Engineer: How does a binder grip a surface where hydrophobic side chains lie among arginines, so that covering the greasy parts also means accommodating positive charge? That is the problem at this site on a GCN5-related N-acetyltransferase from Desulfocurvibacter africanus.

The target sequence is: MSAKVACVSTGFSHPHAKALSEPSDSLAARHDLPVDSSASRCLIRSARPEDAEALQAVHTAAVSAVPAHIYPPEILNAWRDSISSLRMSSYMADPGLLFLVARHNGAAVGFGCLEGRLIRAVYVHPGHCRQGFGQALLQALEKTARKNGFKCVFLRASLNAAPFYVRNGYTDLGPGEFDLCADLSMPCRRMAKAV

The starting nanobody is: DVQLVESGGGLVQAGGSLRLSCAASGFTFSSYLDYWGRQAPGKGREWVSGIGTSGGYTAYASSVKGRFTISRDNAKNTLYLQMNNLKPEDTALYYCARPKAKDPFDGDDYWGQGTQVTVSS

Here is the predicted structure of the unmutated complex.
């Protein structure tokens, strides 16, 4: 019996039910780059309101790179439009939310968001996928949740992102949905991990 | 049925002050984060300031920090922006906004029609 399964029973009654978690592993693969320790040059820090436009750009690029067969066009369009840099600037000041930005060579290449034990977002720019940025963001969010006293974290993974979370030790708990607007929901996988 | 109505704009000389108000109706005002944005001629919308549901936290764009103060009165369903030491570059249409959901990653925003602020040199 895995102790990790015991942490899973309570994650879906929160007002956070609409979080997006879309890591870059469903994006175009990076082929052989020069010996570049990009993960060692990656700076992960708390995002500031001034980062919001860059984070929206990362989100838009990541969603635009999702393979067209995974979701209908109306879902992809709504998902692409679900983040507003203006709204994000205000939420970055909310003490109940943690936004992290991953930077590489002076540019934002990814971001993540944590609310308590709920991972709300992990996005990596498609031009920077497969360089460990998604895993680094995910680990930083998990570490913060553990430091804050949580024994497990929860998320809802887009269908294209679920394999990334499985590889990172998450257990698939079954189907779920994101509400993208009043009449449109995005299918997802509910997932959890002991931390 | 959600309405956000801005007022208090006008023409002011550089160095002057204005206080904007945003009257909210059609929703439980105290349950939502609110923010001010602005749009200068020929530019995209720019975030100015945001405030949490109880006023327990505020945030400001670096261009206005120290000069602008956001506040809210939940009993009057009103959001305010006090603007001091105004500069010509503050000339813009100012609007208040509220997220459609209580989720930073879901949906769109409700926006007011805006109130014009013009700062002459």
């Amino acid at each position: 019996m895995s102790a990790k399964v015991a942490c899973v029973s309570t994650g879906f009654s929160h007002p956070h039910a609409k979080a997006l978690s879309e890591p870059s592993d469903s994006l175009a693969a990076r082929h052989d780059l020069p010996v570049d320790s990009s993960a060692s040059r990656c700076l992960i820090r708390s995002a500031r309101p001034e980062d919001a436009e860059a984070l929206q750009a990362v989100h838009t690029a990541a969603v635009s790179a999702v393979p067209a067969h995974i979701y209908p066009p109306e879902i992809l369009n709504a998902w692409r439009d679900s983040i507003s840099s203006l709204r994000m600037s205000s939420y970055m000041a909310d003490p109940g939310l943690l936004f992290l930005v991953a930077r590489h060579n002076g540019a934002a290449v990814g971001f993540g968001c944590l609310e308590g034990r709920l991972i709300r977002a992990v996005y990596v720019h498609p031009g920077h996928c497969r360089q460990g940025f998604g895993q680094a963001l995910l680990q930083a969010l998990e570490k913060t949740a553990r430091k804050n006293g949580f024994k497990c974290v929860f998320l809802r993974a887009s269908l294209n992102a679920a394999p990334f979370y499985v590889r990172n030790g998450y257990t698939d708990l079954g189907p779920g949905e994101f509400d993208l607007c009043a009449d449109l929901s995005m299918p997802c996988r509910r997932m959890a991990k002991a931390v | 049925d959600v309405q956000l109505v801005e007022s208090g704009g006008g023409l002011v000389q550089a160095g002057g002050s204005l206080r904007l108000s945003c009257a909210a109706s059609g929703f439980t005002f105290s349950s939502y984060l609110d923010y001010w944005g602005r749009q200068a001629p020929g530019k995209g919308r720019e975030w100015v300031s945001g405030i949490g549901t109880s006023g327990g936290y505020t945030a400001y764009a670096s261009s206005v920090k120290g000069r602008f103060t956001i506040s809210r009165d939940n009993a009057k369903n009103t959001l305010y922006l006090q603007m001091n030491n105004l500069k010509p570059e503050d000339t813009a249409l100012y609007y208040c906004a509220r997220p459609k959901a209580k989720d930073p990653f879901d949906g769109d925003d409700y926006w007011g029609q805006g109130t014009q602020v013009t700062v002459s040199s």

Analyst: The structures and binding outcomes here are all computed, with no measured affinities behind them. Numbering runs sequentially along each chain, without an antibody scheme.

In the starting model, the binder's Leu33 and Tyr35 in CDR1 and its framework residues Arg45, Trp47 and Trp111 cover a target helix from Leu86 to Tyr91. CDR2 meets the end of that helix, while CDR3 reaches target Arg87, Arg120 and a hydrophobic patch. Each step is compared with the current lead, initially this design.

Engineer: Does Pro99 to Gly do anything to binding at all?

Analyst: Yes, it greatly weakens predicted binding. This CDR3 proline rests against target Arg87 and Tyr91, and the glycine variant has no reliable placement. Losing the ring probably removes packing and loosens the loop.

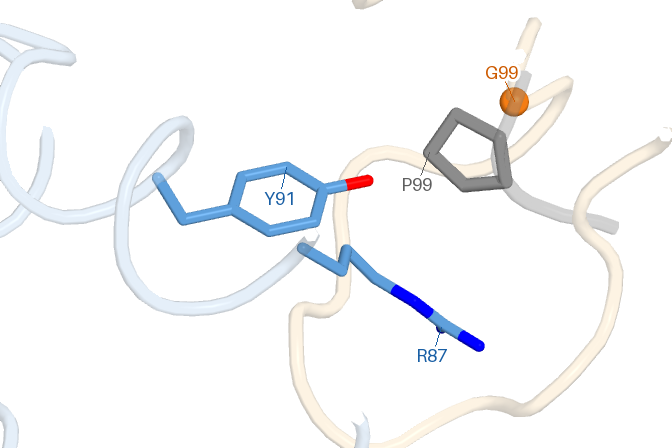
Binder Pro99 to Gly, with the old side chain gray, the new residue orange, and target Arg87 and Tyr91 blue. Here and below, any dashes link polar atoms that lie close in one sampled model; a bond that most other predictions lack is treated as absent in the text.

Engineer: With Lys102 to Glu, does the binder become less sticky?

Analyst: Yes, far less sticky in the prediction. The CDR3 lysine only grazes target Tyr91, and the variant's position is uncertain, so contacts explain little. Another negative charge may disturb a loop already rich in aspartates.

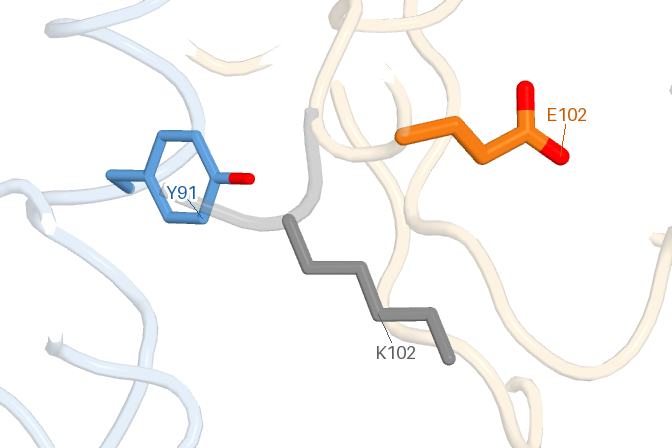
Binder Lys102 to Glu, laid onto the earlier pose, beside target Tyr91.

Engineer: Where does Gly107 to Leu land relative to the current lead?

Analyst: Below it, as modelled. The backbone of this CDR3 glycine hydrogen-bonds to target Arg87, while leucine yields no dependable complex. A side chain may crowd that close approach.

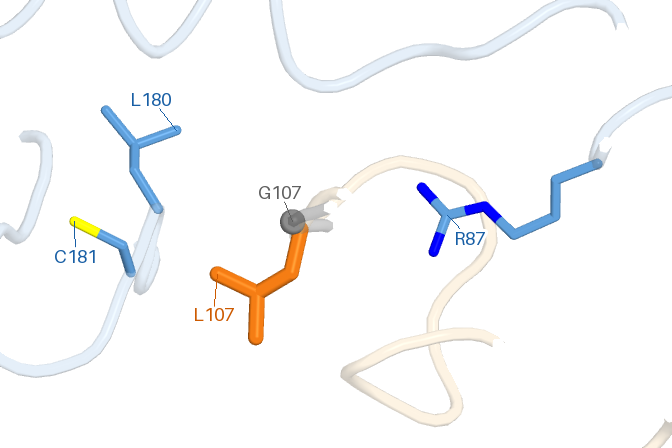
Binder Gly107 to Leu with target Arg87, Leu180 and Cys181.

Engineer: What's the effect of Phe105 to Met?

Analyst: Negative, and strongly so by prediction. Phe105 in CDR3 nestles among target Ile83, Phe99, Cys113, Arg120 and Ala121. The methionine variant cannot be placed with confidence, suggesting that a flexible hydrophobic chain poorly replaces the broad, rigid ring.

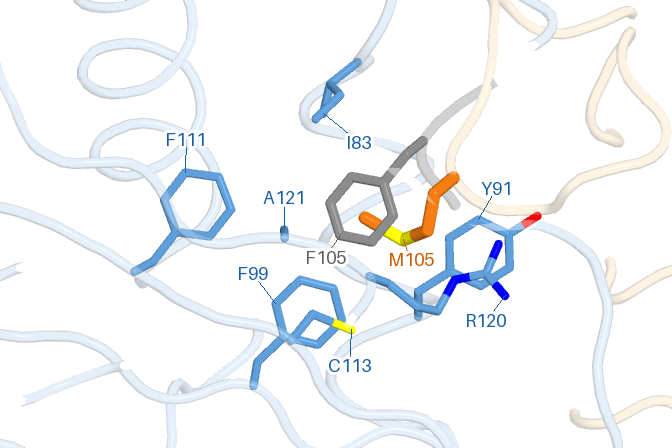
Binder Phe105 to Met among target residues including Ile83, Phe99, Cys113 and Arg120.

Engineer: Does Asp109 to Gln affect binding?

Analyst: Yes, it is expected to weaken it severely. This CDR3 aspartate lies against target Arg87 and forms a salt bridge with it. Glutamine is longer and neutral, so losing the charge pair is a likely cause, though its own contacts are unresolved.

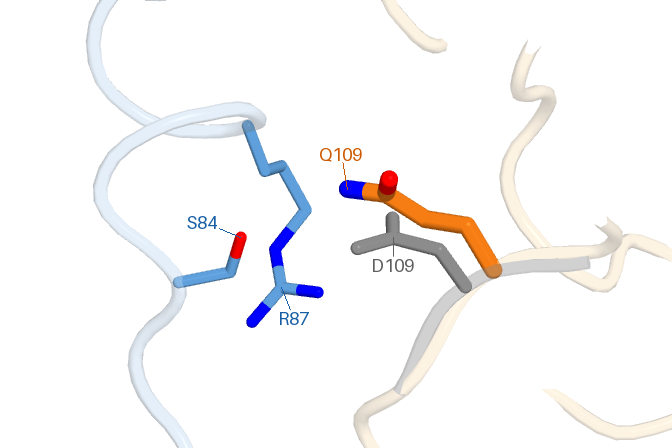
Binder Asp109 to Gln, laid onto the earlier pose, with target Ser84 and Arg87.

Engineer: Does Ala59 to Tyr make the binder less sticky?

Analyst: Yes, predicted binding falls sharply. The CDR2 alanine just brushes target Ala93, and no convincing arrangement emerges with tyrosine. There may be too little room for a ring.

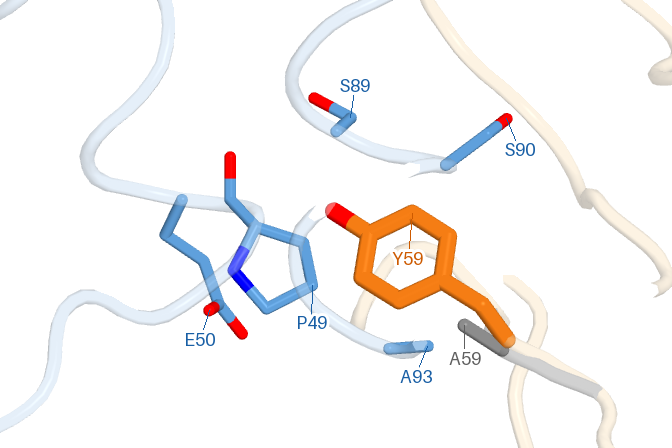
Binder Ala59 to Tyr, laid onto the earlier pose, near target Pro49, Glu50, Ser89, Ser90 and Ala93.

Engineer: Where does Pro104 to Thr stand against the current lead?

Analyst: Far below it in the prediction. This CDR3 proline contacts target Tyr91, and its backbone hydrogen-bonds to target Arg87. Threonine leaves the binding geometry in doubt, perhaps because it lacks the ring that restrains the backbone.

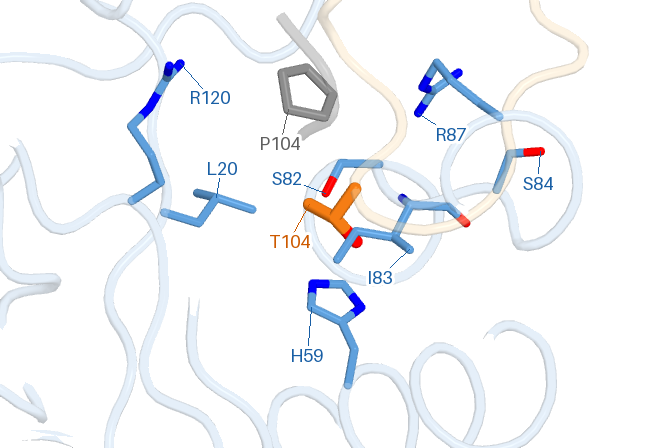
Binder Pro104 to Thr, laid onto the earlier pose, with target residues including Ile83, Arg87 and Arg120.

Engineer: What is the effect of Tyr57 to Gln?

Analyst: Negative, with a large computed loss. The CDR2 tyrosine lies across target Ala93, Asp94 and Pro95, whereas the variant has no trustworthy pose. Aromatic rings often pack well against proline, and glutamine probably cannot supply that surface.

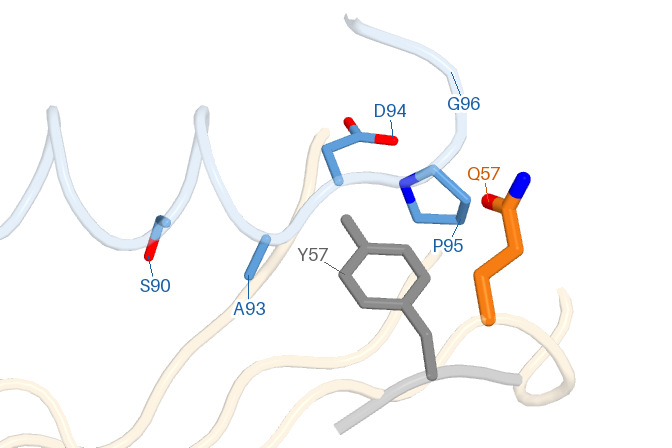
Binder Tyr57 to Gln with target residues including Ala93, Asp94 and Pro95.

Engineer: Does Gly107 to Phe do anything to binding?

Analyst: Yes, it weakens modelled binding greatly. The complex becomes too uncertain to tell whether the backbone bond to target Arg87 survives. Together with leucine, this suggests that the position needs glycine's small size or backbone freedom.

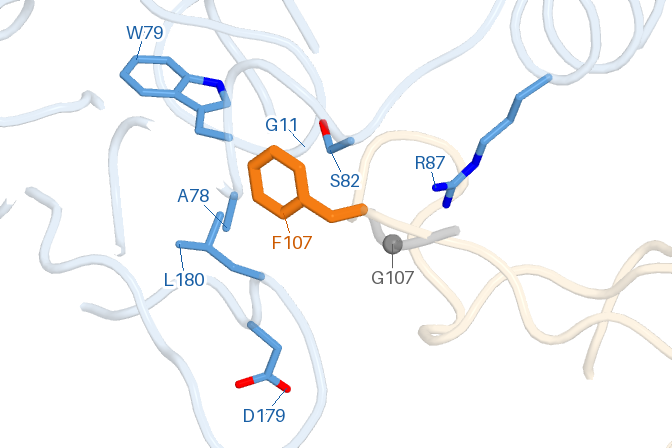
Binder Gly107 to Phe with target residues including Trp79, Ser82, Arg87 and Leu180.

Engineer: Is the Tyr35 to Gly variant less sticky?

Analyst: Yes, much less, as predicted. The CDR1 tyrosine covers target Leu86, Arg87 and Ser90. Glycine gives no settled placement and presumably leaves a gap against the helix.

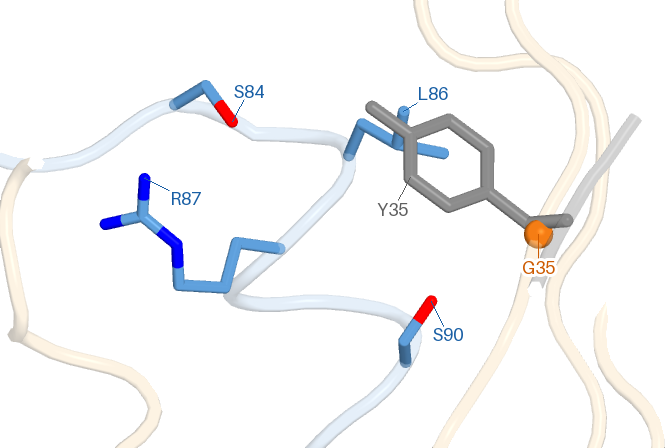
Binder Tyr35 to Gly with target Ser84, Leu86, Arg87 and Ser90.

Engineer: Where does Phe105 to Leu land?

Analyst: Far below the current lead in predicted binding. Phenylalanine's fit against target Ile83, Phe99 and their neighbours gives way to an uncertain pose. Since methionine also loses, hydrophobicity alone seems insufficient, and the ring's size and shape probably matter.

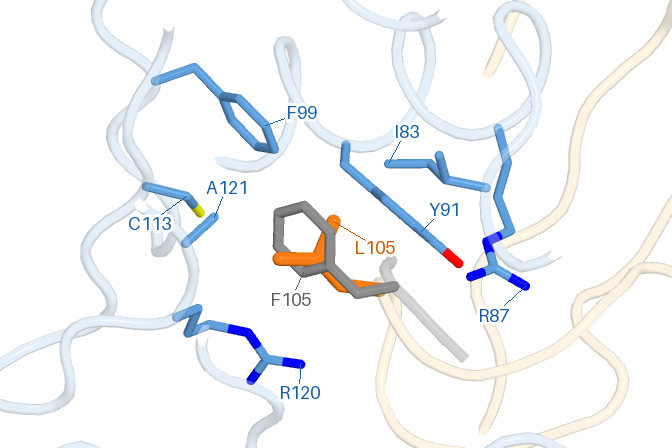
Binder Phe105 to Leu among target residues including Ile83, Phe99, Cys113 and Ala121.

Engineer: What's the effect of Pro104 to Tyr, briefly?

Analyst: Strongly negative, by computation. Proline's contacts with target Arg87 and Tyr91 have no reliable counterpart in the variant. Both threonine and tyrosine fare badly, which points to a need for proline's particular geometry.

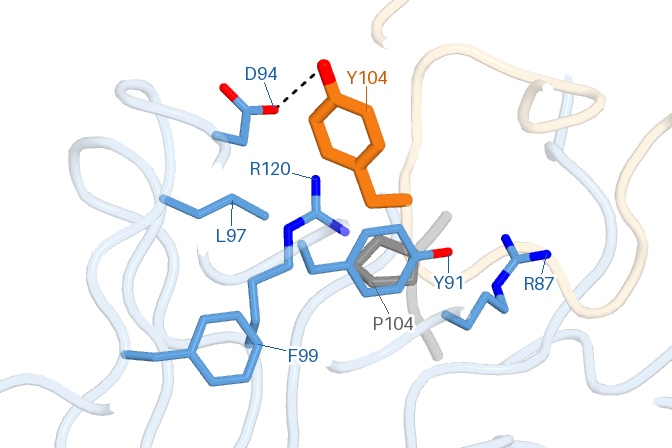
Binder Pro104 to Tyr with target residues including Arg87, Tyr91, Leu97 and Phe99.

Engineer: Does Asp106 to Ser change binding at all?

Analyst: Yes, it strengthens predicted binding, and this variant becomes the current lead. The CDR3 aspartate skims target Ser82, Arg87, Asp179, Leu180 and Cys181. Serine keeps only light contact with Ser82, Arg87 and Leu180, so no new bond explains the gain. Removing a negative charge near target Asp179 may relieve repulsion.

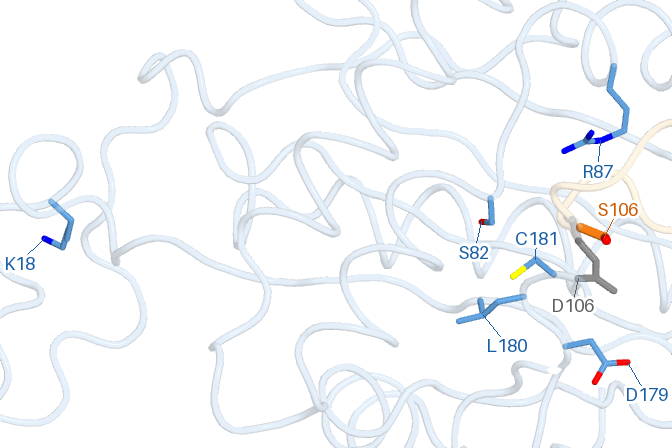
Binder Asp106 to Ser with target residues including Ser82, Arg87, Asp179 and Leu180.

Engineer: With Asp108 to Leu added, does the binder become less sticky?

Analyst: Yes, it is predicted to be less sticky, so aspartate stays. In the current lead, this CDR3 residue lightly touches target Arg87 and Cys181. Leucine instead meets target Asp81, and binder Pro104 gains packing against target Arg120. Those contacts evidently fail to compensate, perhaps because a hydrocarbon suits these charged surroundings poorly.

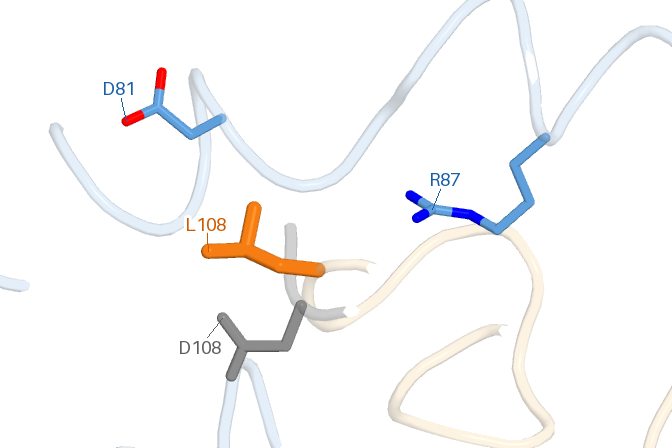
Binder Asp108 to Leu, with the old binder laid onto the new pose, beside target Asp81 and Arg87.

Engineer: Where does Ala101 to Met fall relative to the current lead?

Analyst: Above it in the prediction, so Met101 is carried forward with Ser106. The CDR3 alanine scarcely reaches target Tyr91, whereas methionine settles against target Cys181. The longer hydrophobic chain plausibly extends the interface, although binder Phe105 loses a contact with target Phe111.

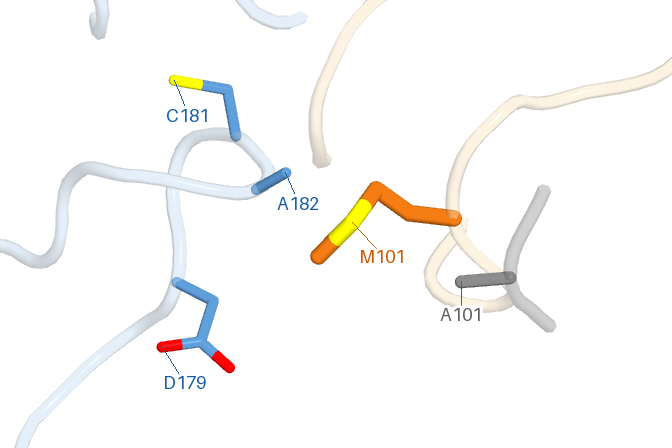
Binder Ala101 to Met with target Asp179, Cys181 and Ala182.

Engineer: And the effect of Asp34 to Met?

Analyst: Positive, as modelled, and it joins the current lead. Neither residue at this CDR1 position makes sustained contact with the target. Elsewhere, packing appears between binder Met101 and target Asp179, binder Phe105 and target Phe111, and binder Asp109 and target Arg87. The benefit looks indirect, possibly through better support for CDR3 within the nanobody.

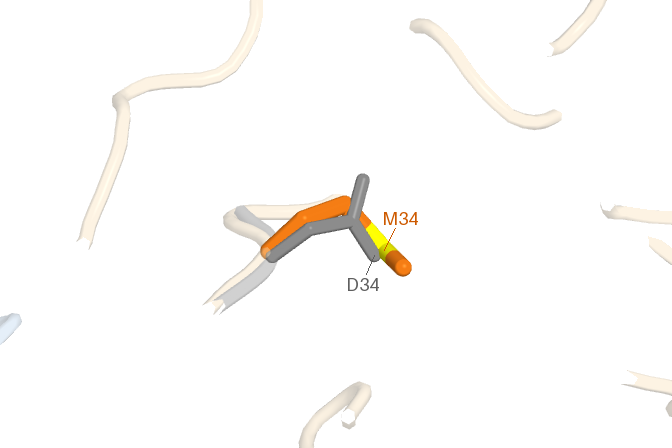
Binder Asp34 to Met, with no target residue close enough to be drawn.

Engineer: Does Gly50 to Asp do anything to binding?

Analyst: Yes, it weakens computed binding drastically, so glycine stays. This CDR2 residue makes only glancing contact with target Ser90, and the variant has no clear bound arrangement. Aspartate may force bulk and charge into a tight space.

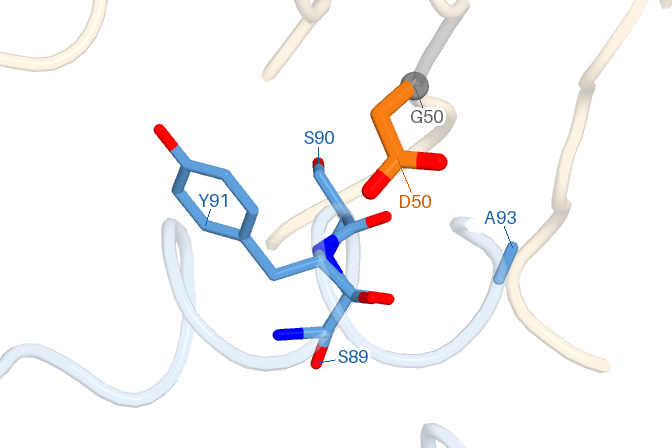
Binder Gly50 to Asp, laid onto the earlier pose, with target Ser89, Ser90, Tyr91 and Ala93.

Engineer: Does Asp108 to Glu leave the binder less sticky?

Analyst: Yes, less sticky by prediction, and the current lead stands. In that design, the Asp108 backbone hydrogen-bonds to target Arg87. Glutamate merely brushes target Arg87 and Cys181, though binder Pro104 gains a backbone bond to that arginine. With leucine also losing, aspartate's short, polar form seems to matter beyond charge alone.

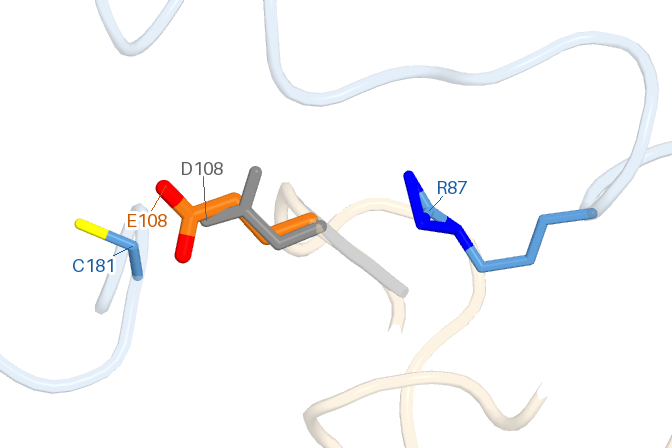
Binder Asp108 to Glu with target Arg87 and Cys181.

Engineer: Which design ranks highest overall?

Analyst: The one combining Asp34 to Met, Ala101 to Met and Asp106 to Ser. Its predicted binding is far better than the start's, and its interface is modelled with confidence. Binder Ser106 now hydrogen-bonds through its backbone to target Arg87 and through its side chain to the backbone of target Asp179. Binder Gly107 makes backbone-to-backbone bonds with target Ser82 and Leu180.

Its sequence is: DVQLVESGGGLVQAGGSLRLSCAASGFTFSSYLMYWGRQAPGKGREWVSGIGTSGGYTAYASSVKGRFTISRDNAKNTLYLQMNNLKPEDTALYYCARPKMKDPFSGDDYWGQGTQVTVSS

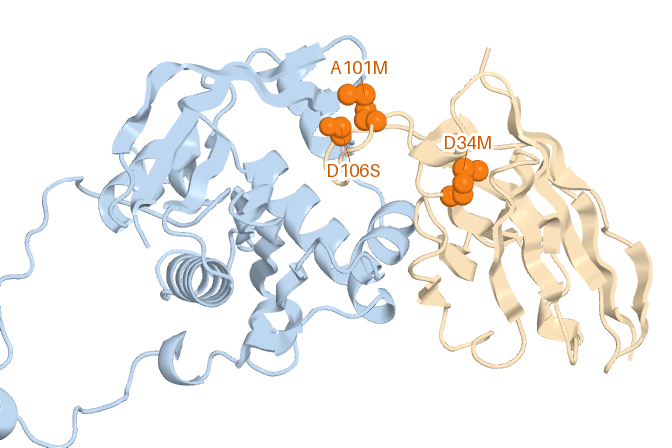
The whole final complex, with the target pale blue, the binder pale orange and the side chains that differ from the start as orange spheres.

Engineer: So what does this target want from a binder?

Analyst: The predictions favor aromatic packing, with binder Tyr35 on the helix, Tyr57 against target Pro95, and Phe105 in the hydrophobic patch. Binder Leu33, Arg45, Trp47 and Trp111 also cover the helix, though no substitution tests them. Aspartates answer the target's arginines: binder Asp109 pairs with Arg87, and the untested Asp103 with Arg120.

Around those contacts, the predictions favor a binder with prolines at 99 and 104, lysine at 102, a small neutral serine at 106, glycine at 107 and aspartate at 108. Methionine suits 101, where it reaches target Cys181, and 34, where it seems to act indirectly. They argue against bulk at 50, 59 or 107, acidic side chains at 34, 50, 102 or 106, neutralizing Asp109, and trading the rings at 35, 57 or 105 for smaller, nonaromatic residues.